Scientist: A tryptophan sits in a loop late in the target's chain, and a binder could build a whole interface around it. The target is protein phloem 2-like A9 from Vitis, and the sequence may be one domain of it: MSSTTPHHDAEEPPQLQSKDGKLMATFNPRQLNVIWGRDPRYWKMPEKNSGGPAELLQVCWLEVSGSVPIRSAPIGTKFKITFQVSFKSDAFGWNNCPVYVMAKFGKKGKYTWTKISLRTDNSQPTNILPPDGLEIVTKEATTANVNDTIYFGLYEVWSGKWKGGLELHNAMVEQINNK
Scientist: The binder is a 68-residue minibinder, and it starts as: RRRRLKPVRVPKEQLKEYEDENGRTYYVAPVDSSDLGDGSTVYYRASPLELLDEFPDYVNVPVEVEEE

Predicted complex (target, then binder):
Amino acid sequence: MSSTTPHHDAEEPPQLQSKDGKLMATFNPRQLNVIWGRDPRYWKMPEKNSGGPAELLQVCWLEVSGSVPIRSAPIGTKFKITFQVSFKSDAFGWNNCPVYVMAKFGKKGKYTWTKISLRTDNSQPTNILPPDGLEIVTKEATTANVNDTIYFGLYEVWSGKWKGGLELHNAMVEQINNK
Amino acid sequence: RRRRLKPVRVPKEQLKEYEDENGRTYYVAPVDSSDLGDGSTVYYRASPLELLDEFPDYVNVPVEVEEE
């Protein structure tokens, strides 16, 4: 197996929906960038129309990311980012290994982030990360940073620990304001 | 021989920033070729500068090695 191009690049943009006038973007796993996602030693990506999850077999570098264009929303517009995951019975490496959900407006923006300690017992069928969603709020654009796109991801790149047995079902970016 | 990934601690200041053909930022970690043949490259999208204040000053980059 060649490792010269080991990463899965998002195959197409997410399906954008409008619900009550608010943006909702849902990403299946093949619509996300998955570092090492093309190497079957580390990830098992779902078949293109299966609706199944991507399976994290084992990695020491967890990075799953995506982006969604937004229009010039008024200052103070809120968006919520979530990842939906589950854990197989053989999940490992997550104890004392928190993960981060991170998001920003614009390519040069600063990340907002939250740390998540994962629970891997099978008492929950799926997990929303973070449980209440990561909120980001539009701010005034600058000449150095155009607020035309949300960039977001799920990260664990600091520990060097091997971890696996996670199933990635989707990610969602949705607008959450009063109009 | 089979190849596998080994995490290697790399200080953030040793990462070099590049941009791919789609305008996405990625980083390259130079690794001592004596350990890995011709060296290795790690592609990731987290910005080291945005991580400095809240995170360690290093990352653990996966580097391909030959198994014994």
Scientist: That tryptophan is W158. What touches it at the start?

Colleague: Binder L51, F55 and P56 pack against it, and N60 hydrogen-bonds to its backbone. A second tryptophan, target W61, lies under binder Y44, V59 and P62. Bear in mind that the structures and the verdicts are all computed: they reflect how good an interface looks to a model, and no experiment stands behind them.

Scientist: Say we engineer Y44Q/P48L/L52Q/F55L into the binder. Y44 packs on target W61, F55 packs on Y100 and W158, and P48 and L52 have no steady contact. Gain, loss or no real change in predicted binding?

Colleague: A large predicted gain, so all four replacements carry forward. The binder shifts on the target. L55 now packs on Y100, M102 and W113, L48 packs on N33, and Q52 hydrogen-bonds to the backbones of G109 and Y111. Q44 loses its steady contact. Plausibly, a greasy residue at 55 and a polar one at 52 suit their new neighbours, but the four can't be separated.

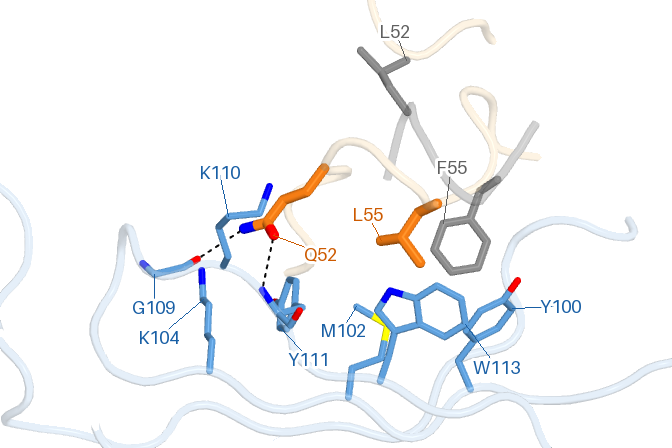
Close-up of F55L and L52Q near target Y100, M102, W113, K110 and Y111, with the old side chains gray, the new ones orange and the target's residues blue. Dashes in these pictures mark polar contacts in a single prediction; some don't hold up in repeat predictions, and the text doesn't count them.

Scientist: Next, G23W/Q52Y. G23 makes a backbone hydrogen bond to K107, and Q52 has those backbone bonds while packing on K110 and Y111. Is predicted binding diminished in this variant?

Colleague: Yes, greatly diminished, and the current lead stays. The model finds no placement it trusts, so there are no new contacts to read. Two bulky aromatics replacing a glycine and a glutamine may simply not fit, though which one hurts is unclear.

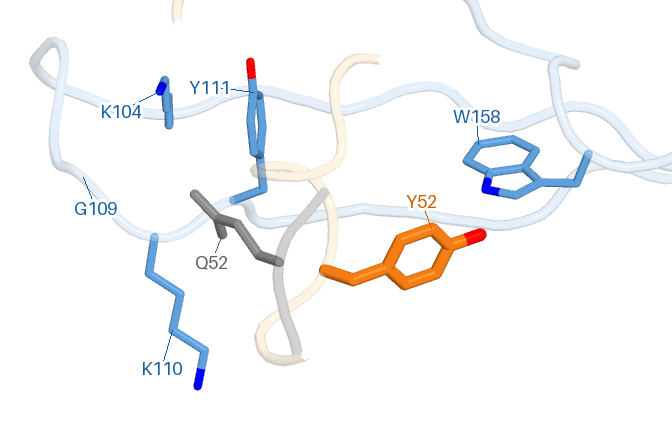
Close-up of Q52Y near target G109, K110, Y111 and W158.

Scientist: If the E19S/L55K/N60S/P62I variant were made, would it be expected to lose grip? E19 only grazes K107, L55 sits on Y100, M102 and W113, N60 hydrogen-bonds with V157 and W158, and P62 packs on W36, C60 and W61.

Colleague: Yes, its predicted grip loosens a great deal, and the lead is unchanged. No dependable pose emerges. One likely contributor is K55, which would put a charge among greasy and aromatic side chains, but three other replacements come with it.

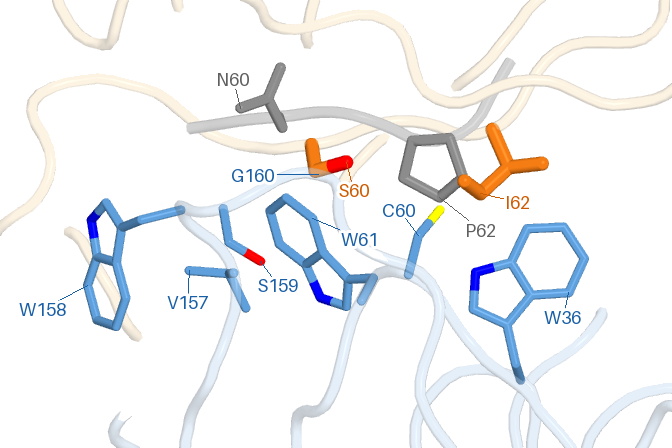
Close-up of P62I and N60S near target W36, W61, V157 and W158, with the variant laid onto the earlier design's pose.

Scientist: Say G23N/Q52E goes in, affecting the same K107 bond and the same contacts with G109, K110 and Y111. Predicted gain or loss?

Colleague: A large predicted loss, so Q52 and G23 stay. Again the binder can't be placed with confidence. The contacts don't explain this one: a negative charge beside K110 might even have seemed welcome.

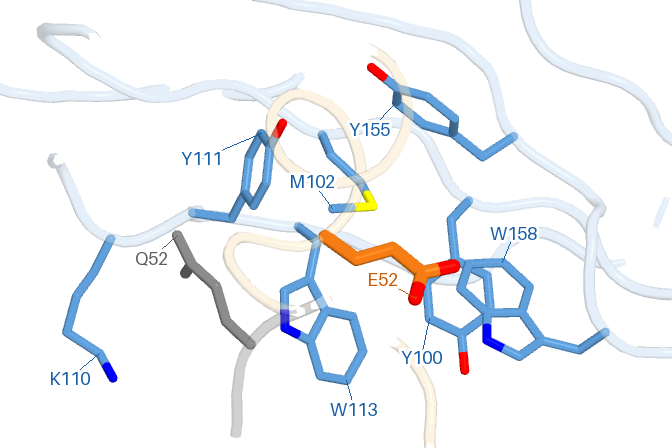
Close-up of Q52E near target K110, Y111, W113 and W158, with the variant laid onto the earlier design's pose.

Scientist: And S47L/Q52F? S47 packs on W61 and hydrogen-bonds to E63, while Q52 is as before. Is predicted binding diminished?

Colleague: Yes, severely, and neither replacement is kept. The modelled pose is unreliable. Both swaps trade a polar side chain for a greasy one that can't hydrogen-bond, which may be the trouble, but they aren't tested apart.

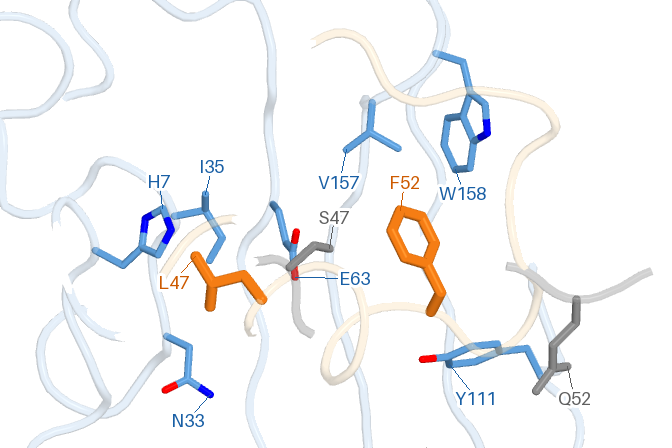
Close-up of Q52F and S47L near target N33, E63, Y111 and W158, with the variant laid onto the earlier design's pose.

Scientist: Would a Y43F/L55S variant be expected to lose its grip? Y43 has no steady contact, and L55 packs on Y100, M102 and W113.

Colleague: Yes, by a wide margin, so the lead holds. No trustworthy pose comes out. Serine is small and polar, so it probably gives up the greasy cover that leucine provides, though Y43F can't be cleared.

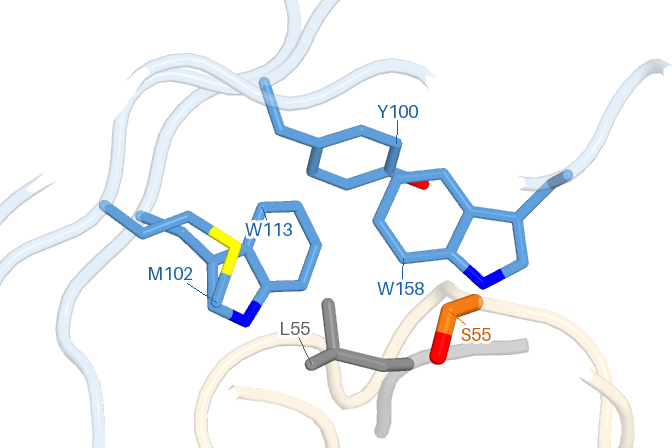
Close-up of L55S near target Y100, M102, W113 and W158, with the variant laid onto the earlier design's pose.

Scientist: Say we engineer L51F/Y58I. Both old residues pack on W158, and Y58 adds a backbone hydrogen bond to it. What is the predicted effect?

Colleague: A large loss, and both old residues stay. The model can't settle the complex. Isoleucine has no aromatic ring to set against W158, which may matter, but L51F could be to blame instead.

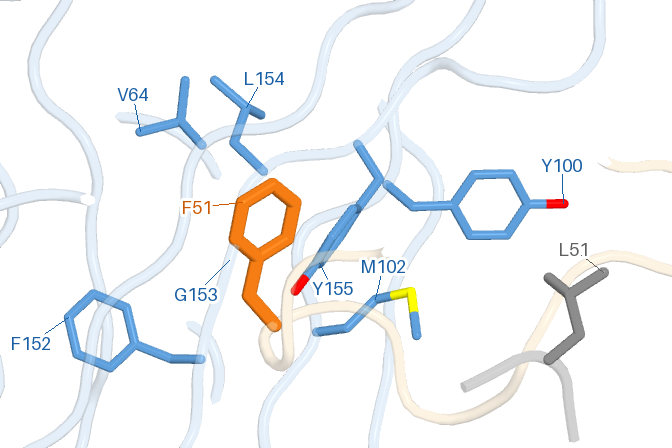
Close-up of L51F near target Y100, M102, F152 and Y155, with the variant laid onto the earlier design's pose.

Scientist: Is predicted binding diminished by R24D/A46S? R24 has a salt bridge with D9, and A46 packs on S3.

Colleague: No, it is enhanced, a plain predicted gain, and both replacements join the current lead. D24 now sits near D9 with the same charge, which looks unfavourable, yet binder R45 picks up a salt bridge with D9. S46 hydrogen-bonds to E63, and Y27 and Q44 pack on W61. The new polar contact at 46 may help, but the pair isn't split.

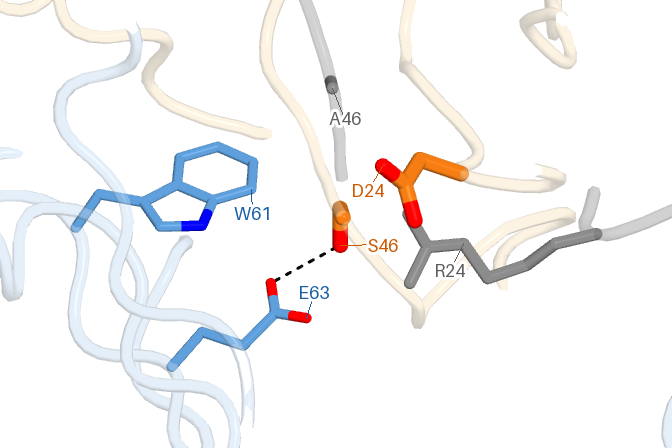
Close-up of A46S and R24D near target W61 and E63, with the old binder laid onto the new pose.

Scientist: If E54G/V61I were made, would the predicted grip weaken? E54 packs on W113, and V61 barely meets W61.

Colleague: No, it tightens, another plain gain on prediction, and both are carried forward. G54 now only skims W113, and I61 is as marginal as V61 was. The contacts don't account for the improvement.

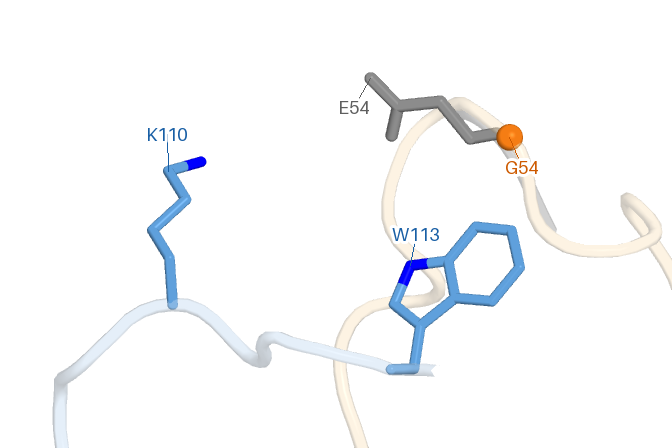
Close-up of E54G near target K110 and W113.

Scientist: Now L48R/G54R/L55V/I61L. By this stage L48 packs on M102, Y111, Y155 and W158, L55 keeps its Y100, M102 and W113 contacts, and G54 and I61 are marginal. Predicted gain or loss?

Colleague: A large predicted loss; none of the four is adopted. The pose is no longer credible. R48 would bring a charge into a largely greasy, aromatic patch, a likely problem among several candidates.

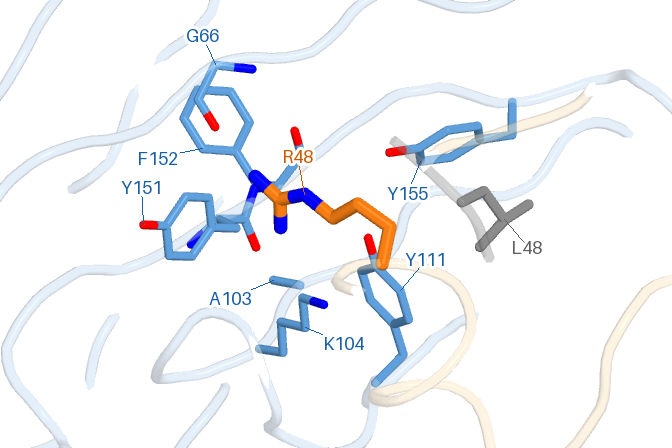
Close-up of L48R near target Y111, Y151, F152 and Y155, with the variant laid onto the earlier design's pose.

Scientist: Is predicted binding diminished in S47Q/E68Q? S47 has backbone hydrogen bonds to E63 and Y111, and its side chain bonds to E63 and Y155. E68 touches nothing steadily.

Colleague: No, it is essentially undiminished, and the current lead stays as it is. Q47 keeps both backbone bonds but loses the side-chain ones, so those seem dispensable here.

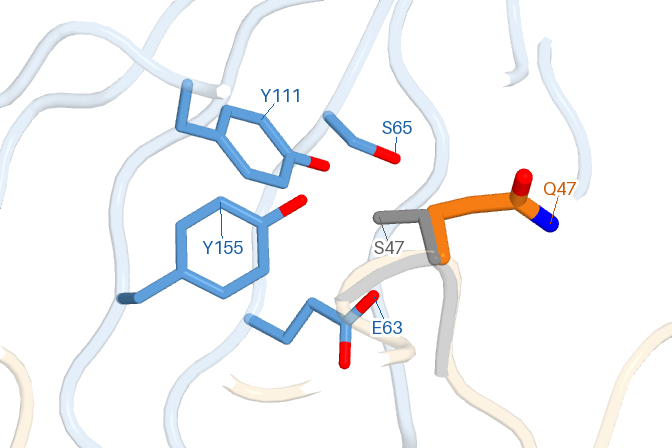
Close-up of S47Q near target E63, S65, Y111 and Y155.

Scientist: Would Y27L/Y58W be expected to cost any grip? Y27 packs on W61, and Y58 packs on W158 and holds it with a backbone hydrogen bond.

Colleague: No, the predicted grip is about the same, so the lead isn't replaced. L27 still packs on W61. W58 keeps the backbone bond, and its side chain adds a hydrogen bond to W158's backbone. Both seem to be workable substitutes.

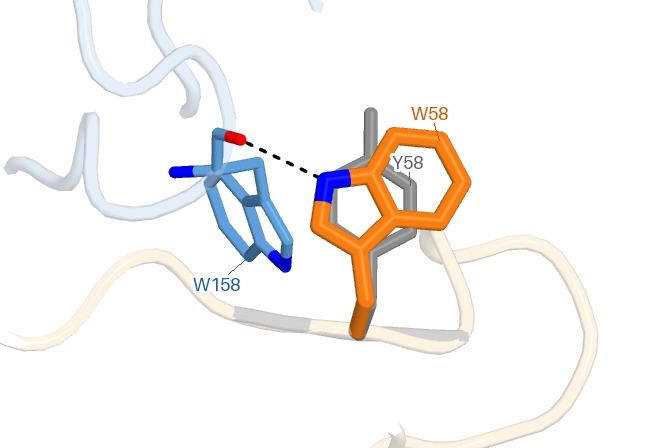
Close-up of Y58W near target W158.

Scientist: Say we engineer K6V/S47Q. K6 has no steady contact, and S47 is as described. Which way does the prediction go?

Colleague: Sharply down, with no change to the lead and no pose worth reading. S47Q is harmless alongside E68Q, so suspicion falls on K6V, but K6 touches nothing and the contacts can't say why.

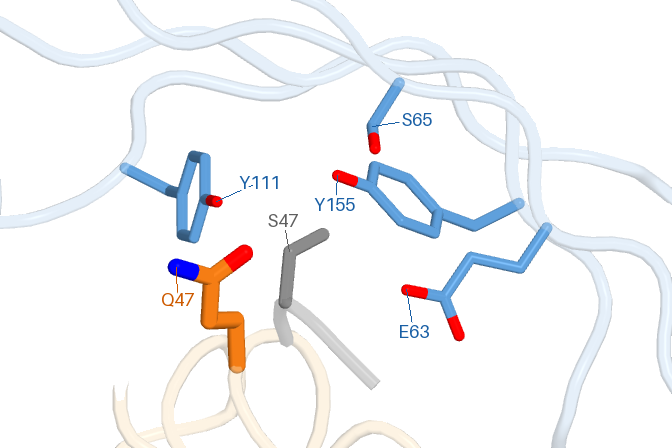
Close-up of S47Q, made together with K6V, near target E63, S65, Y111 and Y155.

Scientist: D32Y/S47Q, then. D32 has no steady contact either. Is predicted binding diminished?

Colleague: Yes, heavily, and the lead stands. Here the backbone bonds of residue 47 survive, Y32 touches nothing steadily, and Y27 comes off W61. D32Y is the likelier culprit, again because S47Q is tolerated elsewhere, but the size of the drop isn't explained.

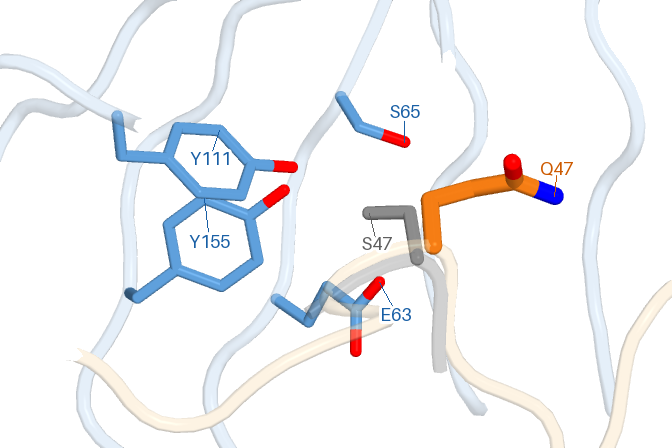
Close-up of S47Q, made together with D32Y, near target E63, S65, Y111 and Y155.

Scientist: Would R3K/L48Q be predicted to loosen the hold? R3 makes a backbone hydrogen bond to R41, and L48 covers M102, Y111, Y155 and W158.

Colleague: Yes, by a large amount, so both are dropped. K3 keeps its bond. Q48 holds on to Y111 only, losing M102, Y155 and W158, and Y27 leaves W61. A polar side chain probably suits that greasy patch poorly.

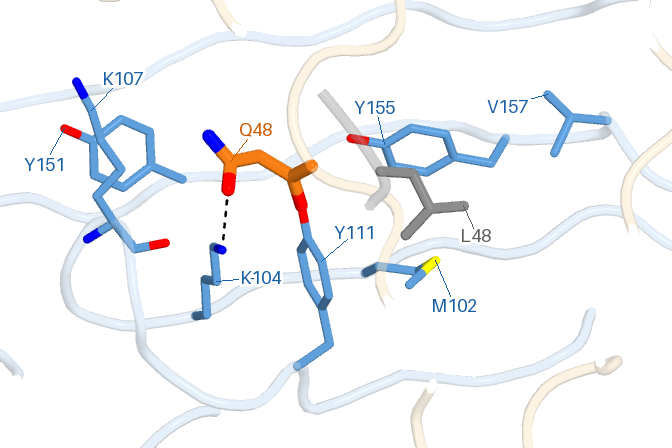
Close-up of L48Q near target M102, Y111, Y155 and V157.

Scientist: Say Y27V/S47L/L55M/I61K goes in, altering the W61 packing, the residue 47 side-chain bonds, the L55 contacts and the marginal I61. Predicted gain or loss?

Colleague: A large predicted loss, and the lead is untouched. V27 no longer reaches W61, M55 loses Y100, and L48 loses Y155 and W158. D24 gains a salt bridge with K107, evidently not enough to compensate. Lost greasy and aromatic packing is the likely reason, shared among four replacements.

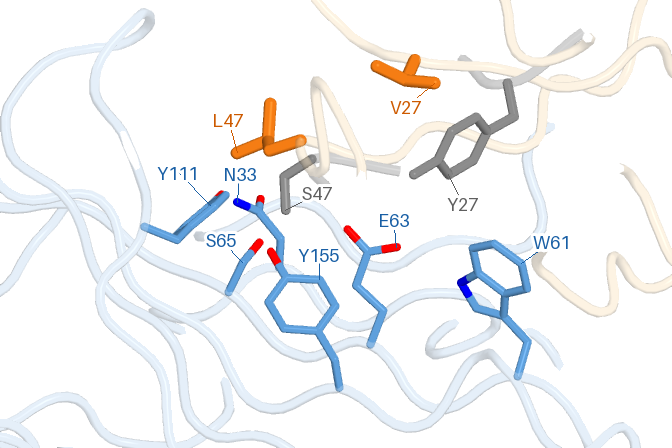
Close-up of S47L and Y27V near target W61, E63, Y111 and Y155.

Scientist: Is predicted binding diminished in L5M/V59N? L5 packs on W36, Y42 and W162, and V59 packs on W61.

Colleague: Yes, badly, and both old residues remain. The model offers no reliable pose. Asparagine is a polar stand-in for valine against W61, which may be part of it; L5M can't be ruled out.

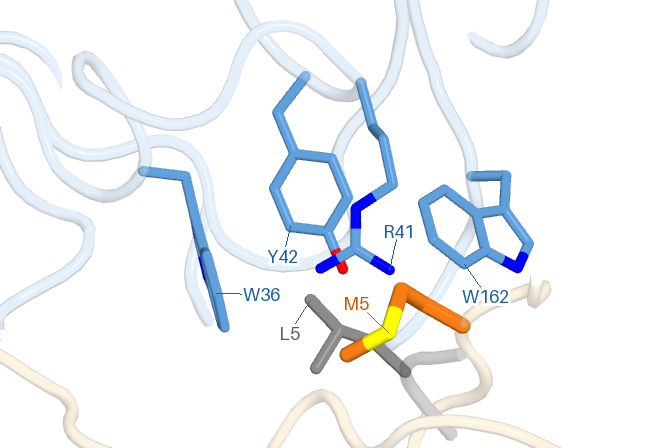
Close-up of L5M near target W36, R41, Y42 and W162.

Scientist: So which design comes out on top?

Colleague: The one carrying Y44Q/P48L/L52Q/F55L, R24D/A46S and E54G/V61I. It is predicted to be far better than the start, with a confidently modelled interface: RRRRLKPVRVPKEQLKEYEDENGDTYYVAPVDSSDLGDGSTVYQRSSLLELQDGLPDYVNIPVEVEEE

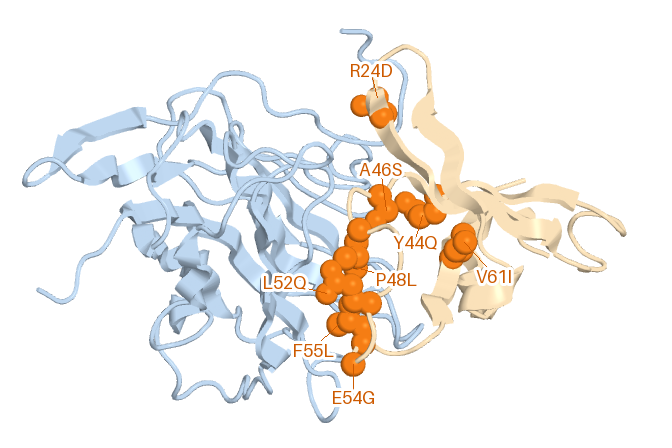
The whole final complex, with the target pale blue, the binder pale orange and the side chains that differ from the start shown as orange spheres.

Scientist: What does this target want from a binder?

Colleague: The predictions favor greasy side chains over its aromatic patches. Leucine at 55 serves Y100, M102 and W113; lysine, serine, valine and methionine there all appear in losing variants, though never alone. Leucine at 48 serves M102, Y111, Y155 and W158, where arginine and glutamine fare badly in company. L5, V59 and P62 cover the tryptophans W36 and W61, and L5 also reaches W162.

Scientist: And the polar positions?

Colleague: Glutamine at 52 suits the K110 and Y111 edge; tyrosine, phenylalanine and glutamate all sit in losing variants, always with a partner. Position 47 tolerates serine or glutamine, while leucine appears only in losing sets. Position 58 accepts tyrosine or tryptophan beside W158, and 27 accepts tyrosine or leucine on W61. N60 bonds with V157 and W158, R45 pairs with D9, and E64 pairs with R41.

Scientist: What should a designer avoid?

Colleague: Charged or polar side chains in the greasy patches, above all. Be wary too of changing residues that touch nothing, such as K6 and D32, since variants that include them drop sharply for reasons the contacts don't show.